User: The target is a DUF3126 domain-containing protein: MNTADMKRIETHLKRTFNTGGIVVKPRPKVTDSAEVYVGDEFIGVVFDDEDEDGSFMFEMAILAEDLPAD

The starting antibody Fv, with heavy (HC) and light (LC) chains each numbered sequentially, is: VH: QVQLQESGPGLVKPSETLSVTCTVSGGSISRIMYLWGWIRQPPGKGLEWIGSIDYSEDPNYNPSLKSRVTISVDTSKNQFSLKLSSVTAADTAVYYCARISRRWRAPSGGGGGGEISHWGQGTLVTVSS VL: DIQMTQSPSTLSASVGDSVTITCRASQSISNRLAWYQQKPGKAPKLLIYKASTLHSGVPSRFSGSGSGTEFTLTISSLQPDDFATYYCQQYYSLPLTFGQGTKLEIK

Computed backbone of the complex, before any changes:
């Protein structure tokens, strides 16, 4: 995953979730993934999926304590 | 439910290395949503965060421990470990392992921290000659 | 480092009372504050995070409020099980830091 990939992923996520608040940030020593934030809040990680076509997988963290009550 | 259990020698001589291992059951340590941390409490005193490590094995350490600390992960055993070098009597404490919610990014990269949702039972490590 | 200061250090109360414990941060931490309960010989337990959100399984007599630099933990209608030491913790910046603790004792 390079800088151009991260910019394209960020644009895709902003459009998909209809928000300009999403940012994709690199990790200094890791080249197969990038971190996803809304403002200052961590929401997940995008991983390389190099097995097939250079696709990416977005894994979003959803903690039980963050889920609304019924 | 996830459970955390500390293990290791309860007695360490001055100048040697303190070592504690945390075994995690009921959940994987390789999940992006958590950090795995160490907190200590000297007998009768307050709590001090030692450091934490994320899913990619990227650690953050308390500057007060001045690079004496190493946190490492063994994903095959679902364990993470603390090593604290050059110990003195001031390092005598109950050592807790912890699961920390990943809320924000540290400036150096990796997880910055969050609330501590789960604690181990704690293990007393005494530094004595 | 962000310093967390709790008051009072010790609080005496009776079963059925309501009590308030205060935590002050040396700089703004937004709402990134947690509260813990610790009984002698046991690990701390999470009570509240995000300043006011109750952790799963925590009784509703516990409540938290505040933002920025001043935060409170309120325990209404004290039960015998509530006599313990309480700690606040900020998670706004590294190092993660705790208040010095408030010991809640039976009168």
């Amino acid at each position: 995953m390079n800088t151009a990939d991260m910019k394209r992923i960020e644009t895709h996520l902003k459009r998909t979730f209809n928000t300009g608040g999403i940012v994709v940030k690199p990790r200094p020593k890791v080249t197969d993934s990038a971190e996803v934030y809304v403002g200052d809040e961590f929401i997940g990680v995008v991983f390389d999926d190099e097995d097939e076509d250079g696709s990416f997988m977005f894994e979003m963290a959803i903690l039980a304590e963050d889920l609304p009550a019924d | 439910q996830v459970q955390l259990q500390e293990s290791g020698p309860g007695l360490v001589k001055p100048s040697e290395t303190l070592s504690v291992t945390c075994t995690v059951s009921g959940g994987s340590i390789s999940r992006i949503m958590y950090l795995w941390g160490w907190i200590r409490q000297p007998p009768g005193k307050g709590l001090e965060w030692i450091g934490s490590i994320d899913y990619s094995e990227d650690p953050n350490y308390n500057p007060s421990l001045k690079s004496r600390v190493t946190i490492s992960v063994d994903t095959s055993k679902n364990q993470f470990s603390l090593k604290l070098s050059s110990v003195t009597a001031a390092d005598t404490a109950v050592y807790y392992c912890a699961r920390i919610s990943r809320r924000w990014r540290a400036p150096s990269g990796g997880g910055g921290g969050g609330e501590i949702s789960h604690w181990g039972q704690g293990t007393l490590v005494t530094v004595s000659s | 480092d962000i310093q967390m200061t709790q008051s009072p250090s010790t609080l005496s109360a009776s079963v059925g009372d309501s009590v308030t414990i205060t935590c002050r941060a040396s700089q703004s931490i937004s709402n990134r504050l947690a509260w813990y309960q610790q009984k002698p010989g046991k690990a701390p337990k999470l009570l509240i995070y995000k300043a006011s959100t109750l952790h799963s399984g925590v009784p509703s007599r516990f409540s938290g409020s505040g933002s920025g630099t001043e935060f409170t933990l309120t325990i209404s209608s004290l039960q015998p099980d509530d006599f313990a030491t309480y700690y606040c913790q900020q998670y706004y910046s590294l190092p993660l830091t705790f208040g010095q603790g408030t010991k809640l004792e039976i009168k």

All structures and binding effects here are computed predictions, not experimental measurements.

What happens with HC S56D, S101T and R103Y together?

Reply: HC S56 hydrogen-bonds to target R27, and HC S101 to target E65. HC R103 pairs backbones with target F42 and salt-bridges D66. The mutant is predicted to bind far worse. It has no reliable pose, so the damage cannot be traced to one substitution.

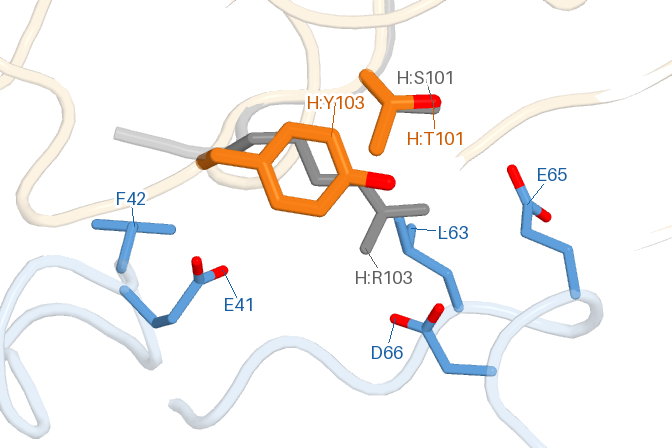
HC R103Y and S101T overlaid on the earlier pose near target F42, E65 and D66, with old side chains gray, new ones orange and target residues blue. These views use one predicted model apiece and draw its polar contacts as dashes; the description keeps to bonds found in a majority of the models.

User: And HC S56T alone?

Reply: This replaces the serine bonded to target R27, and it underperforms in silico. No dependable pose emerges. Threonine keeps a hydroxyl, so its extra methyl may be what fits poorly.

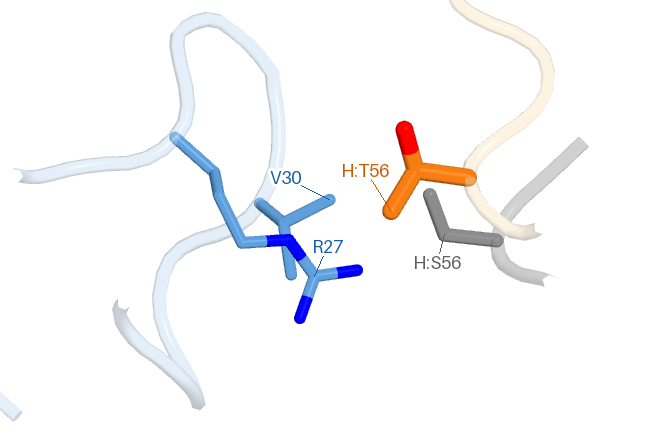
HC S56T with target R27 and V30.

User: What about HC W104F, R105Y and S108D?

Reply: HC W104 grazes target Y37, D40 and F42, and HC S108 grazes target P28. HC R105 lies against target K25 and Y37, bonds to the P26 backbone and salt-bridges E35. The modelled interaction gets stronger, making this mutant the reference.

HC F104 and Y105 both hydrogen-bond through their backbones to target Y37, and the tyrosine keeps the K25 and P26 contacts. HC D108 only brushes target P28 and K29. The bridges from HC 105 to target E35 and HC D58 to target R27 go. A better-seated loop may compensate, though no single substitution can be credited here.

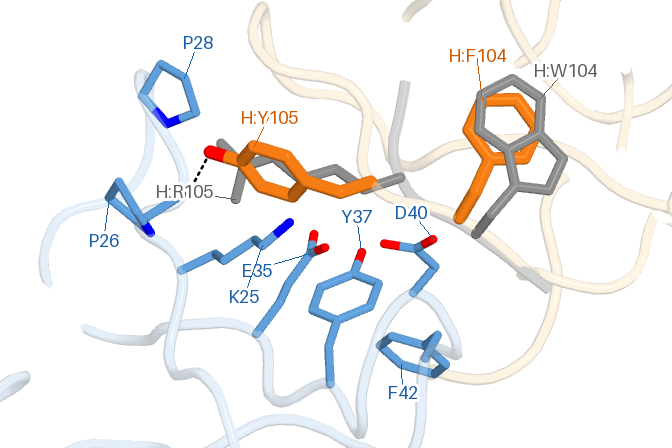
HC R105Y and W104F among target K25, P26, E35, Y37 and F42.

User: What does reverting with HC Y105R do?

Reply: The tyrosine rests on target K25 and Y37 and bonds to P26 and Y37. Arginine is predicted to bind worse. It still packs there and pairs backbones with target D40, but puts positive charge beside K25, and the hydrogen bonds from HC 104 and 105 to target Y37 disappear. The neutral ring thus contributes, probably by lying along the lysine without repelling it.

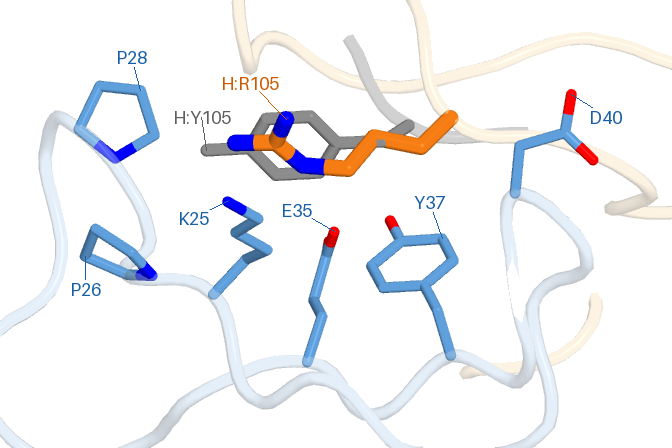
HC Y105R near target K25, Y37 and D40.

User: How do HC Y55R, R102K and G111N fare?

Reply: HC Y55 bonds to target R27 and packs against R27 and F47. HC R102, though close to target R27, salt-bridges E35 and lies on F42. HC G111 skims target E35. The mutant underperforms badly in silico, with no trustworthy pose. Another arginine beside target R27 may be repelled, but the causes cannot be separated.

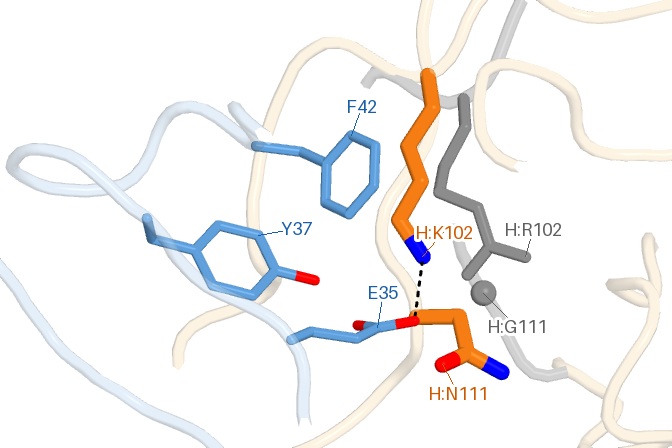
HC R102K and G111N near target E35, Y37 and F42.

User: And HC Y55N by itself?

Reply: Without the tyrosine that contacts target R27 and F47, the modelled interaction gets much weaker. The pose is uncertain, but asparagine is plausibly too short and polar to replace the ring.

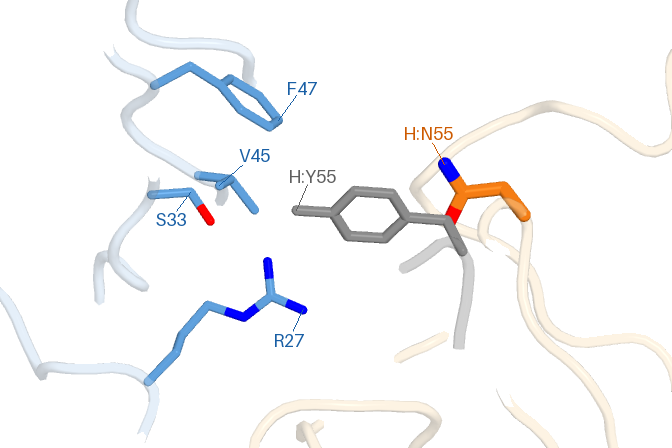
HC Y55N with target R27, V45 and F47.

User: What about LC H55I?

Reply: This CDR-L2 histidine has no consistent target contact. Isoleucine outperforms it in silico and is carried into the reference. It only grazes target E65, but HC R103 gains a salt bridge to that residue and HC Y105 packs on target E35, while HC I32 leaves target A61. The benefit looks indirect, perhaps from repositioning CDR-H3.

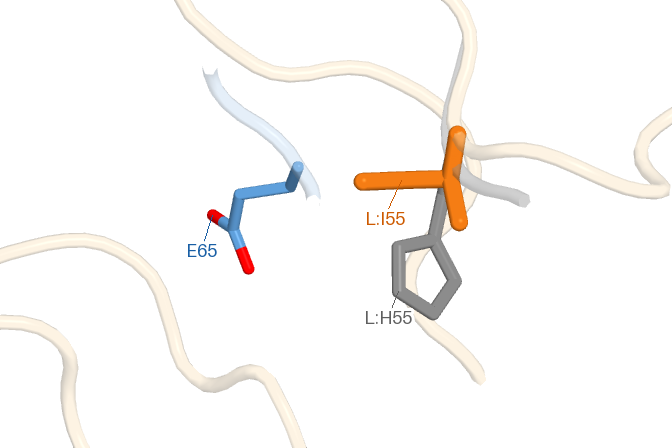
LC H55I beside target E65.

User: What follows from HC M33L, Y34F and S56W?

Reply: HC M33 and Y34 cover target L63, the methionine also touching A61, while HC S56 bonds to target R27. Predicted binding is far worse. HC L33 and F34 keep their contacts, and HC W56 spreads over target R27, V30, V45 and F47. However, neither HC 55 nor 56 now bonds to target R27, and HC I32 leaves target G44. The tryptophan may crowd its neighbours, although it is not isolated.

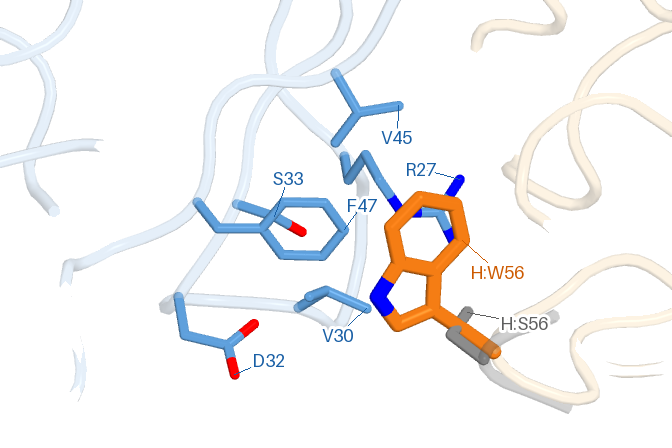
HC S56W among target R27, V30, V45 and F47.

User: And HC D58W, S101L and R102S?

Reply: In the reference, HC D58 salt-bridges target K29, HC S101 skims target L63 and E65, and HC R102 engages target E35 and F42. The modelled interaction weakens sharply. HC W58 packs on target K29 and HC L101 on target L63, but HC S102 hardly reaches target F42. Both salt bridges vanish, and the added packing apparently cannot replace them.

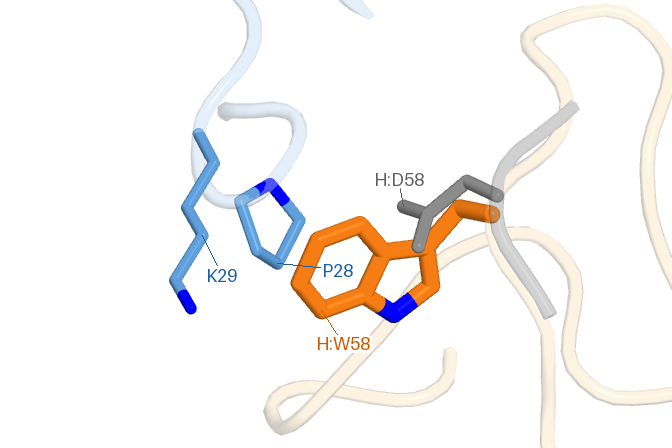
HC D58W near target P28 and K29.

User: How does LC Y49R compare?

Reply: This framework tyrosine lies against target E65, bonding to its backbone and to D66. The mutant is predicted to bind worse. Arginine keeps the E65 contacts and salt-bridges D66, while HC S101 gains a bond to target E65 and HC Y105 loses packing on target P26. These contacts do not clearly explain the decline.

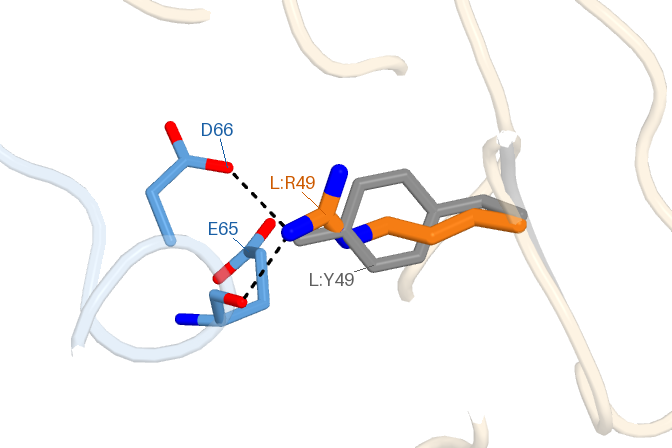
LC Y49R with target E65 and D66.

User: What about HC D108E?

Reply: The aspartate only brushes target P28 and K29. Predicted binding stays about the same, and the reference keeps aspartate. Glutamate makes equally faint contact, so length probably matters little here, despite some packing lost by HC D58 and Y105.

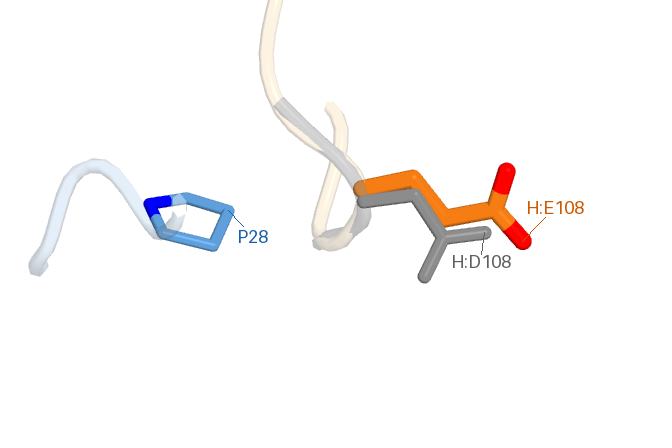
HC D108E near target P28.

User: And HC S56Y, F104G and P107T?

Reply: HC S56 bonds to target R27, the HC F104 backbone bonds to target Y37, and HC P107 grazes target P28. This combination greatly underperforms in silico. HC Y56 packs on target R27 and V45, but HC 55 and 56 lose their bonds to R27, and HC I32 slips off target G44 and F47. HC G104 loses the bond to target Y37, and HC T107 has no lasting contact. Crowding and a floppier CDR-H3 could both contribute.

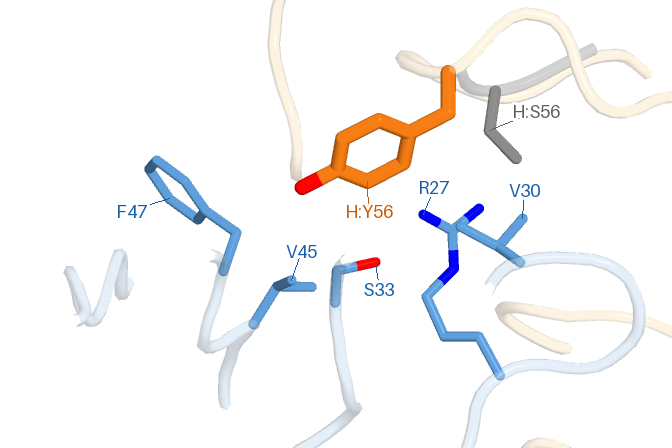
HC S56Y among target R27, V45 and F47.

User: What do HC Y55W, R103D and Y105L give?

Reply: HC Y55 contacts target R27 and F47, HC R103 holds target F42, E65 and D66, and HC Y105 spans target K25, P26, E35 and Y37. The mutant is predicted to bind much worse and finds no convincing pose. Aspartate facing acidic partners is a likely liability, though the other substitutions may share the blame.

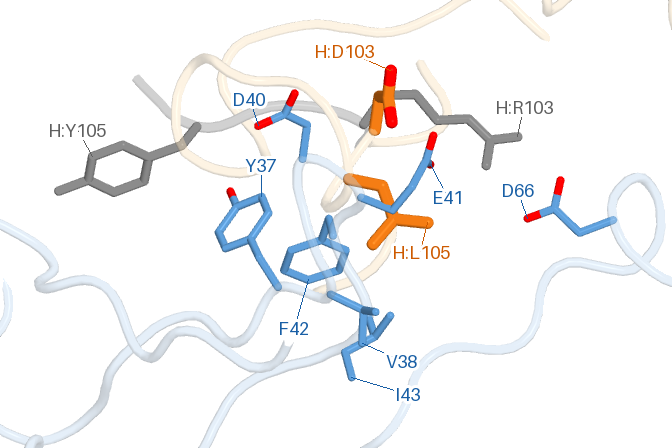
HC Y105L and R103D overlaid on the earlier pose near target Y37, F42 and D66.

User: What about HC G109R?

Reply: The glycine just skims target P28. With arginine, the modelled interaction gets far weaker. It finds no stable partner, while HC F104 loses its bond to target Y37 and HC Y105 its packing on target P26. Glycine may permit a loop shape that those contacts need.

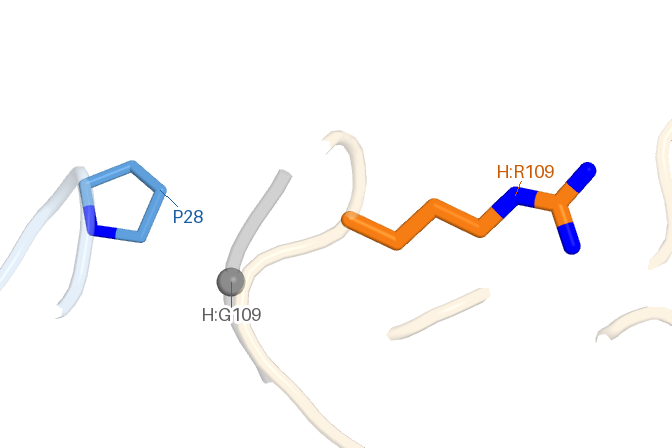
HC G109R near target P28.

User: And HC I32L and S56N with LC R32N?

Reply: HC I32 packs on target G44, V45, F47 and E59, and HC S56 bonds to target R27. LC R32 bonds to the target D40 backbone and salt-bridges E41. In silico, the mutant underperforms heavily. HC L32 retains only target V45, HC N56 merely grazes target R27 and V30, and LC N32 loses steady contact. HC R103 picks up target E41, but the combined losses probably outweigh that.

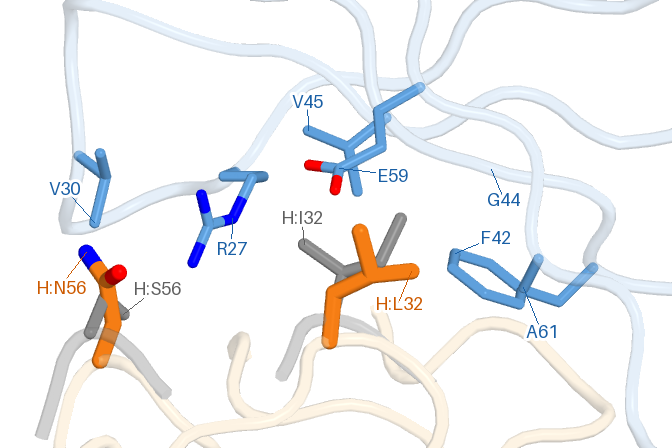
HC I32L and S56N near target R27, G44, V45 and E59.

User: Which design is best overall?

Reply: The one carrying HC W104F, R105Y and S108D with LC H55I. It has a confidently modelled interface and is predicted to bind far better than the start: VH: QVQLQESGPGLVKPSETLSVTCTVSGGSISRIMYLWGWIRQPPGKGLEWIGSIDYSEDPNYNPSLKSRVTISVDTSKNQFSLKLSSVTAADTAVYYCARISRRFYAPDGGGGGGEISHWGQGTLVTVSS VL: DIQMTQSPSTLSASVGDSVTITCRASQSISNRLAWYQQKPGKAPKLLIYKASTLISGVPSRFSGSGSGTEFTLTISSLQPDDFATYYCQQYYSLPLTFGQGTKLEIK

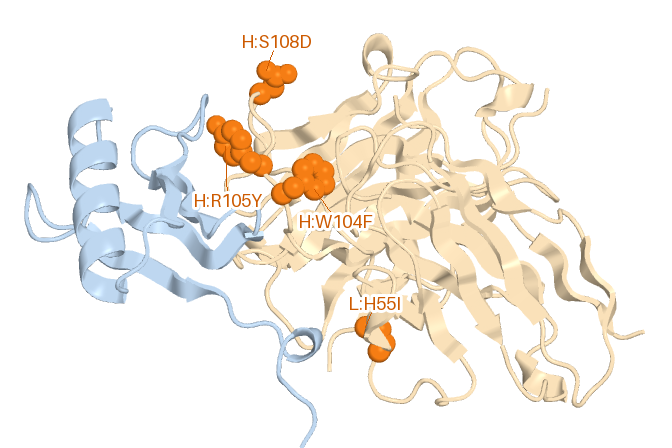
The final complex, with the target pale blue, the binder pale orange and side chains that differ from the start as orange spheres.

User: What does this target want from a binder?

Reply: Around target R27, the predictions favor tyrosine at HC 55 and a small serine at HC 56, with HC D54 and D58 pairing with target R27 and K29. Target K25 and Y37 prefer tyrosine to arginine at HC 105, and LC 55 does better with isoleucine than histidine.

Arginines at HC 102, HC 103 and LC 32 meet target E35, E65, D66 and E41, while HC I32, M33 and Y34 cover the surface from target V45 and F47 to L63. Support for these is less direct, since they change only in combinations.

The predictions argue against enlarging HC S56, shrinking HC Y55, or placing arginine at HC 109 or LC 49. HC 108 accepts either acidic residue. Extra packing or a new salt bridge does not guarantee better predicted binding, especially when existing contacts are lost.